# Designing a nanobody against toxin ParE1/3/4

The target is toxin ParE1/3/4 from Rhodobacterales: MRLRPRARADLLAIRDWGTERWGEDRAKEFLEGLIEAIERLEAHPEMGRPREAFGAGLRSIRHRGYVIFYEIDGGRPVIVAVIHERRNLAALQFGDALESE

The starting nanobody is: QVQLQESGGGLVQPGGSLRLSCAASGFTSSDNPMRWYRQAPGEEREFVAFIIQIVDLTNYADSVKGRFTISRDNGKNTLYLQMNSLKPEDTAVYFCVARQPGGRYSWGQGTQVTVSS

Modelled complex:
């Protein structure tokens, strides 16, 4: 799977936060579910909703209170960010800072 | 594209140990989850173990927890399954599994593990 540096950092932060709040076993189970959702996206890149308001070409899917933002490049998903759905997402609209190249 | 070849299976007594290897070609990223599955005669394939190294995540079927350890050589194309305290119930063909670019699963041909007294 293809992860932008922000998405990689988001997954590590979710692991660390979940470990502190729920303990290691529950955090591992939750993170495995996020990874499986991303894997389904590899099989069906168009399954997510268009999210043009957050950036040109962005799409998203939801998994257990998180929004997985991605773009399609060469017919394959590239995961841009993984953000808790209650977070203020307006910061994601300040430009290309969320797309690390 | 992605090709998988298992090795290290064999005949072993109960309580013994084996180490399975899976040589992969066609991808090099530690960002890709990899899995072991097994299939006993007349049964469906069952999950054994899961690894994704970038987030230090491993998980196991309840039946093998504490006895089996999945690992992956960092940046190399080799997946391992260390199997300790083997039981007759562990007898199966063991498969490694990875996802290809474009989302299809790739399965190895399998390696036979036989645990008999």
């Amino acid at each position: 799977m293809r992860l932008r540096p922000r998405a990689r950092a988001d997954l590590l932060a979710i692991r660390d936060w979940g470990t502190e709040r729920w303990g290691e076993d529950r955090a591992k189970e939750f993170l495995e579910g996020l990874i499986e959702a991303i894997e389904r996206l590899e099989a069906h890149p168009e399954m997510g909703r268009p999210r043009e308001a957050f950036g040109a070409g962005l799409r998203s899917i939801r998994h257990r209170g998180y929004v997985i933002f991605y773009e399609i490049d060469g017919g394959r998903p590239v995961i841009v960010a993984v953000i808790h759905e209650r977070r203020n997402l307006a910061a994601l609209q300040f430009g290309d800072a969320l797309e690390s190249e | 594209q992605v090709q998988l070849q298992e090795s290290g299976g064999g005949l072993v007594q109960p309580g013994g140990s084996l180490r399975l290897s899976c040589a992969a070609s066609g991808f090099t990223s530690s960002d890709n989850p990899m899995r072991w599955y097994r299939q006993a005669p007349g049964e469906e394939r069952e999950f054994v173990a899961f690894i994704i190294q970038i987030v230090d995540l491993t998980n196991y079927a309840d039946s093998v927890k504490g006895r089996f350890t999945i690992s992956r050589d960092n940046g190399k194309n080799t997946l391992y399954l260390q199997m300790n305290s083997l039981k007759p119930e562990d007898t199966a063909v063991y498969f490694c599994v990875a996802r290809q670019p474009g989302g299809r699963y790739s399965w190895g041909q399998g390696t036979q593990v036989t645990v008999s007294s």

The site is mostly helical. The target's hydrophobic Met1, Leu3, Leu11, Leu12, Leu31 and Ile35 lie among its charged Arg8, Arg15, Lys28, Glu32 and Glu39. The binder meets them through its three binding loops, CDR1 to CDR3. Numbering is sequential along each chain, without an antibody scheme.

All structures and binding effects described here are computed, and nothing is measured. Every substitution is in the binder, and each mutant is compared with its parent, the best design so far.

## 1. What does Asn32Val do?

The mutant ranks worse. In CDR1, Asn32 hydrogen-bonds to the backbone of target Met1, which a valine side chain cannot do. That loss may explain the result, though the mutant has no reliable modelled position on the target.

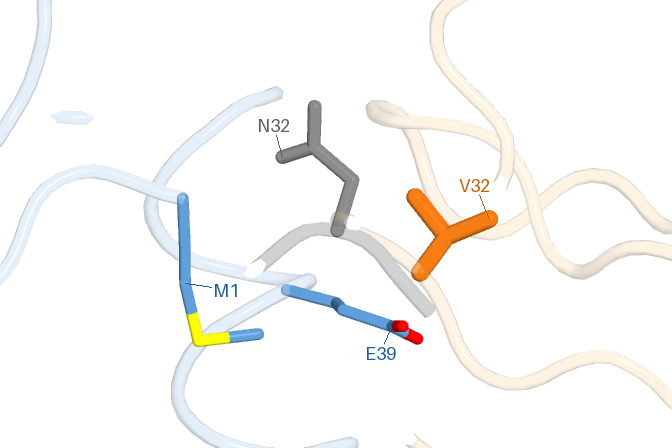
Asn32Val is shown with the old side chain in gray, the new one in orange, and target Met1 and Glu39 in blue. Here and below, any dashes link polar atoms that lie close in one sampled model; a bond that most other predictions lack is treated as absent in the text.

## 2. How does Asp31Tyr + Val55Thr fare?

This pair ranks worse. Asp31 in CDR1 only grazes the target, while Val55 in CDR2 rests against target Leu11, Leu12 and Leu31. Threonine's hydroxyl may suit those leucines poorly, but the mutant's placement is uncertain and either substitution could be responsible.

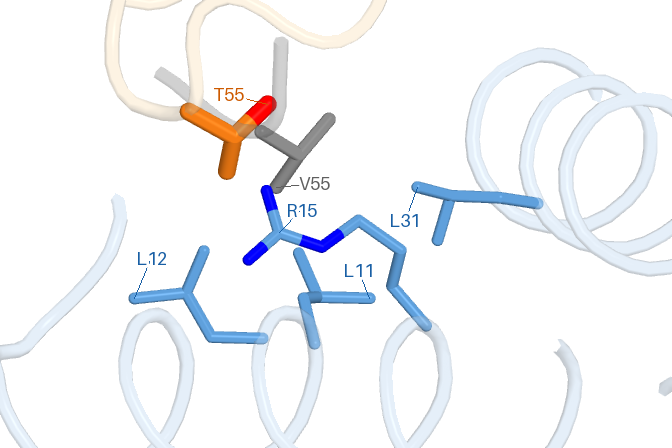
Val55Thr appears with target Leu11, Leu12, Arg15 and Leu31.

## 3. What comes of Val55Ile + Asp56Glu?

It ranks better and becomes the parent. In CDR2, Ile55 keeps valine's contacts with target Leu11 and Leu12 and its backbone hydrogen bond to target Arg15, while trading target Leu31 for Ile35. Asp56 hardly reaches that arginine, but the longer Glu56 forms a salt bridge with it. Extra reach could help at either position.

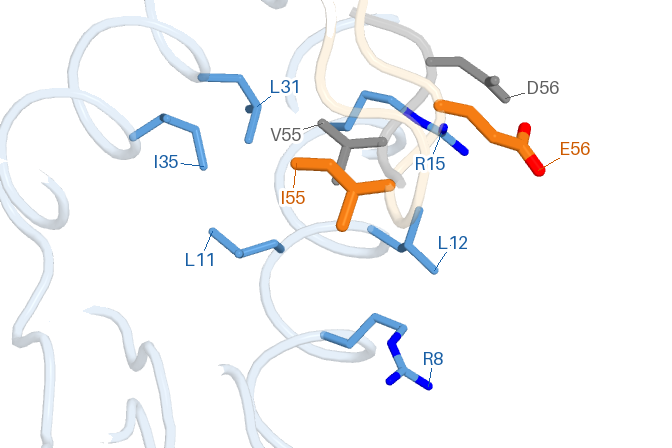
Val55Ile + Asp56Glu is drawn with target Arg8, Leu11, Leu12, Arg15, Leu31 and Ile35.

## 4. Where does Arg35Tyr rank?

It ranks far worse than the parent. The binder's Arg35, in CDR1, forms a salt bridge with target Glu39. Neutral tyrosine cannot supply the opposite charge, a likely reason that no dependable complex emerges.

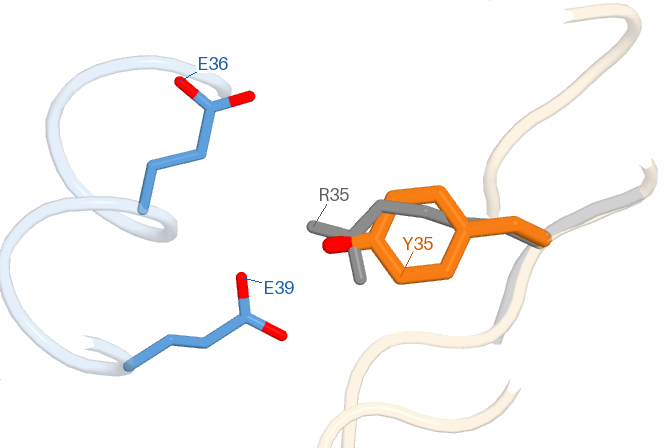
Arg35Tyr is laid onto the parent's pose beside target Glu36 and Glu39.

## 5. What happens with Ile52Phe?

The mutant ranks far better and is carried forward. In the parent's CDR2, Ile52 contacts target Met1, whereas Phe52 spans target Met1, Leu3 and Ile35. The larger ring appears to fill this hydrophobic patch more fully. Binder Asp31 also gains a backbone-to-backbone hydrogen bond with target Met1, and binder Ile55 picks up target Leu31.

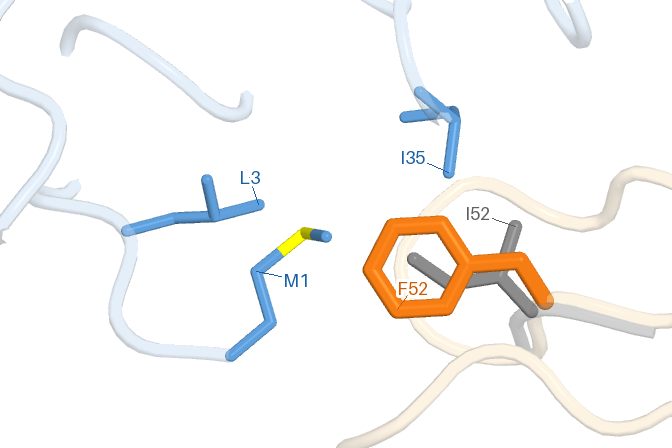
Ile52Phe is shown with target Met1, Leu3 and Ile35.

## 6. How does Phe50Tyr compare?

With this added hydroxyl, the design ranks far worse. Phe50 in CDR2 lies against target Glu32 and Ile35, but Tyr50 keeps only the glutamate. Binder Phe52 also loses target Leu3, suggesting that the hydroxyl disturbs how both rings sit.

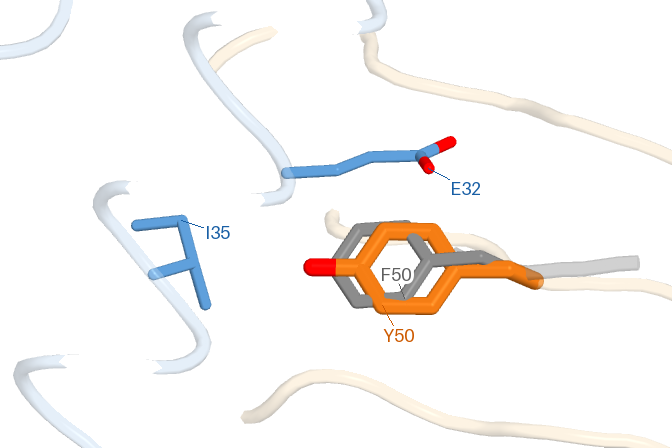
Phe50Tyr appears beside target Glu32 and Ile35.

## 7. What does Arg35Tyr + Ile54Gly do?

The combination ranks far worse. Tyr35 offers target Glu39 a hydrogen bond in place of the salt bridge. In CDR2, Gly54 gives up isoleucine's packing and backbone hydrogen bond with target Arg8.

Binder Asp31 gains a salt bridge to that arginine, but binder Ile55 loses target Ile35, and Glu56 its bridge to target Arg15. Since Arg35Tyr alone is costly in an earlier parent, glycine's share is unclear.

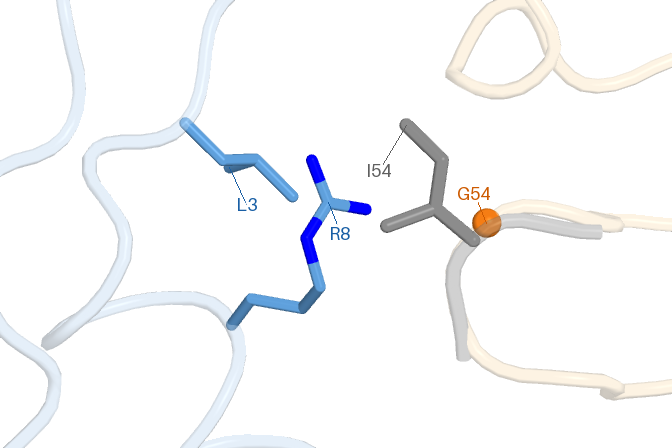
Ile54Gly is drawn with target Leu3 and Arg8.

## 8. What follows from Phe50Trp + Phe52Asp?

This mutant ranks far worse. The parent's two rings together cover target Met1, Leu3, Glu32 and Ile35. Tryptophan may crowd that surface, and aspartate would bring charge to a hydrophobic patch, but without a trustworthy pose both ideas remain conjecture.

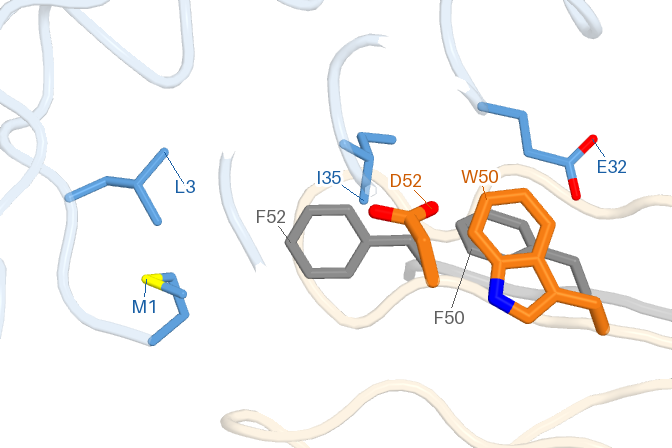
Phe50Trp + Phe52Asp is shown with target Met1, Leu3, Glu32 and Ile35.

## 9. How does Arg99His + Pro101Lys fare?

It ranks about the same, so the parent stays. In CDR3, Arg99 leans on target Glu39. His99 keeps that contact, hydrogen-bonds to the same residue's backbone and reaches target Glu42. Lys101 touches target Arg76 as proline does, and binder Tyr105 gains a hydrogen bond to target Glu39. The added contacts bring no evident benefit.

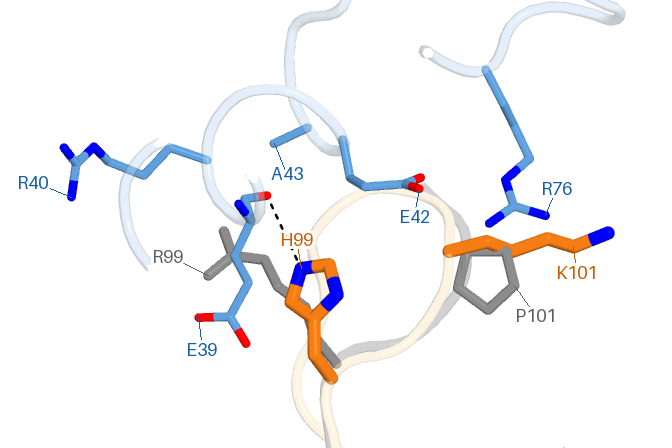
Arg99His + Pro101Lys appears with target Glu39, Arg40, Glu42, Ala43 and Arg76.

## 10. What is the effect of Thr58Ser?

The ranking is essentially unchanged, and threonine is kept. This CDR2 position hydrogen-bonds to target Lys28 through its backbone, which probably explains why serine serves equally. Elsewhere, binder Glu56 exchanges its salt bridge to target Arg15 for a backbone hydrogen bond, and binder Ile55 loses target Leu31.

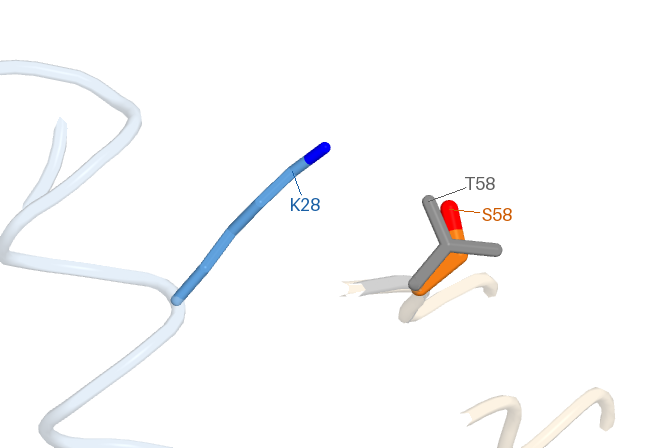
Thr58Ser is drawn beside target Lys28.

## 11. What happens with Arg35Gly?

The design ranks far worse. Glycine removes the side chain that pairs with target Glu39, and the binder cannot be placed with confidence. Both a large and a tiny neutral replacement now point to the importance of arginine's charge and reach.

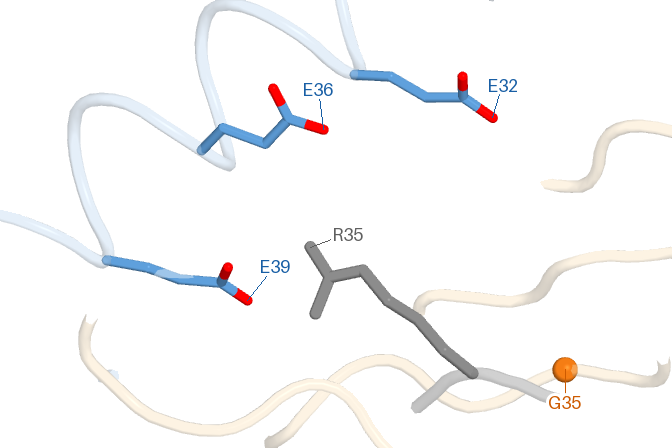
Arg35Gly is shown with target Glu32, Glu36 and Glu39.

## 12. Where does Phe50Tyr + Leu57Met rank?

It ranks worse. In CDR2, Met57 preserves leucine's contacts with target Lys28 and Leu31. Tyr50 again loses target Ile35, binder Phe52 loses target Leu3, and binder Glu56 loses its salt bridge. Binder Ile54 and Asn59 gain contacts with target Leu3 and Lys28, respectively. The drop is smaller than for Phe50Tyr alone, so methionine may partly compensate.

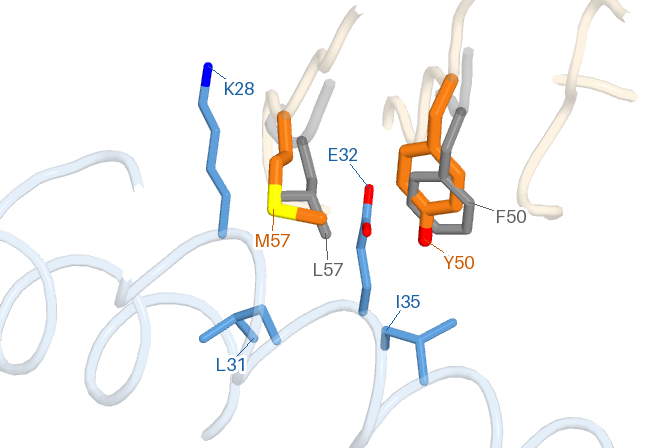
Phe50Tyr + Leu57Met appears with target Lys28, Leu31, Glu32 and Ile35.

## 13. How does Phe52Tyr compare?

Mutant and parent rank about level, and Phe52 stays. Tyrosine covers the same target Met1, Leu3 and Ile35, although binder Asp31 loses its backbone bond to target Met1. Position 52 seems to have room for a hydroxyl that position 50 lacks.

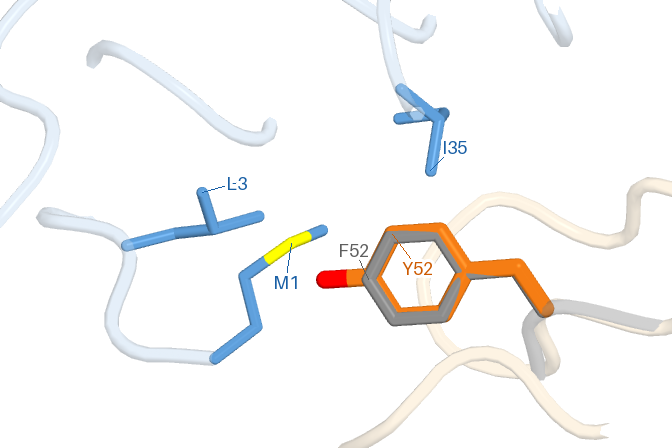
Phe52Tyr is drawn with target Met1, Leu3 and Ile35.

## 14. What comes of Ile55Gln + Gly102His?

Together they rank far worse. Ile55 nestles among target Leu11, Leu12, Leu31 and Ile35, while Gly102 in CDR3 merely brushes target Glu42 and Ala43. A polar amide in the hydrophobic cluster is a plausible cause, but no convincing pose emerges and histidine may contribute.

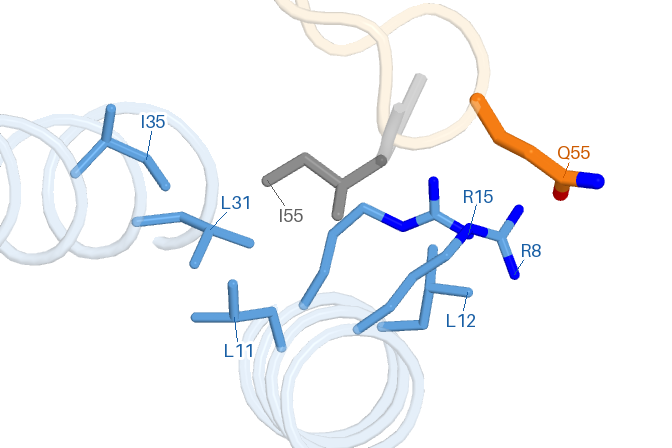
Ile55Gln is laid onto the parent's pose with target Arg8, Leu11, Leu12, Arg15, Leu31 and Ile35.

## 15. What does Ile54Pro + Arg99Ser do?

The pair ranks better, giving a new parent. Ser99 hydrogen-bonds to target Glu39, where arginine only rests against it. Pro54 loses isoleucine's packing and backbone bond with target Arg8, just skimming that residue and target Leu3. Also gone are binder Asp31's bond to target Met1, Ile55's contact with target Ile35, and Glu56's salt bridge.

These contacts do not explain the gain well. Proline might stiffen CDR2 usefully, but neither substitution is tested alone.

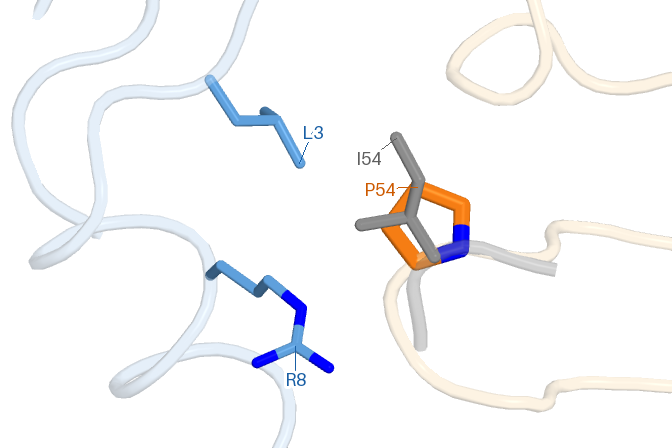
Ile54Pro is shown beside target Leu3 and Arg8.

## 16. How does Asp31Tyr + Leu57Arg fare?

It ranks far worse, and the parent stands. Binder Asp31 scarcely meets target Met1, whereas Leu57 sits against target Lys28 and Leu31. Arginine would put positive charge beside that lysine and leucine. The mutant's pose is unreliable, however, and Asp31Tyr also occurs in mutant 2, so the cause remains open.

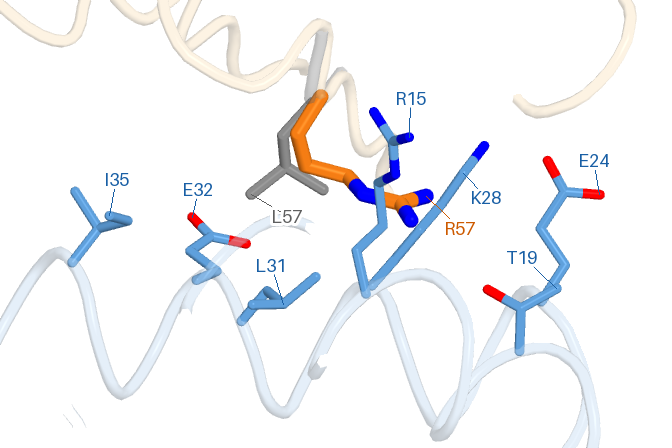
Leu57Arg appears with target Arg15, Thr19, Glu24, Lys28, Leu31, Glu32 and Ile35.

## The resulting design and what the target wants

The best design carries Ile52Phe + Ile54Pro + Val55Ile + Asp56Glu + Arg99Ser. It ranks far better than the start and has a confidently predicted interface.

Its sequence is: QVQLQESGGGLVQPGGSLRLSCAASGFTSSDNPMRWYRQAPGEEREFVAFIFQPIELTNYADSVKGRFTISRDNGKNTLYLQMNSLKPEDTAVYFCVASQPGGRYSWGQGTQVTVSS

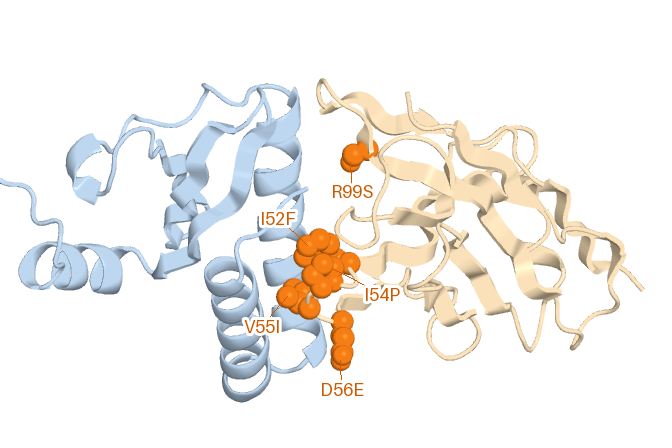
The whole final complex shows the target in pale blue, the binder in pale orange, and side chains that differ from the start as orange spheres.

The predictions favor a hydrophobic CDR2 face. That means phenylalanine at binder position 50 against target Ile35, and phenylalanine or tyrosine at 52 across target Met1, Leu3 and Ile35. Nonpolar side chains appear to suit 55, among the target's leucines, and 57, beside target Lys28 and Leu31.

Around that face, they favor keeping binder Arg35 paired with target Glu39, and binder Asn32 bonded to the backbone of target Met1. Binder position 58 accepts threonine or serine, and 99 and 101 tolerate the changes tried. Ile55 with Glu56, and Pro54 with Ser99, are supported only as pairs.

The clearest things to avoid in the binder are losing the charge at 35, adding a hydroxyl at 50 and placing valine at 32. Paired substitutions also argue, less directly, against charge at 52 or 57 and polar side chains at 55.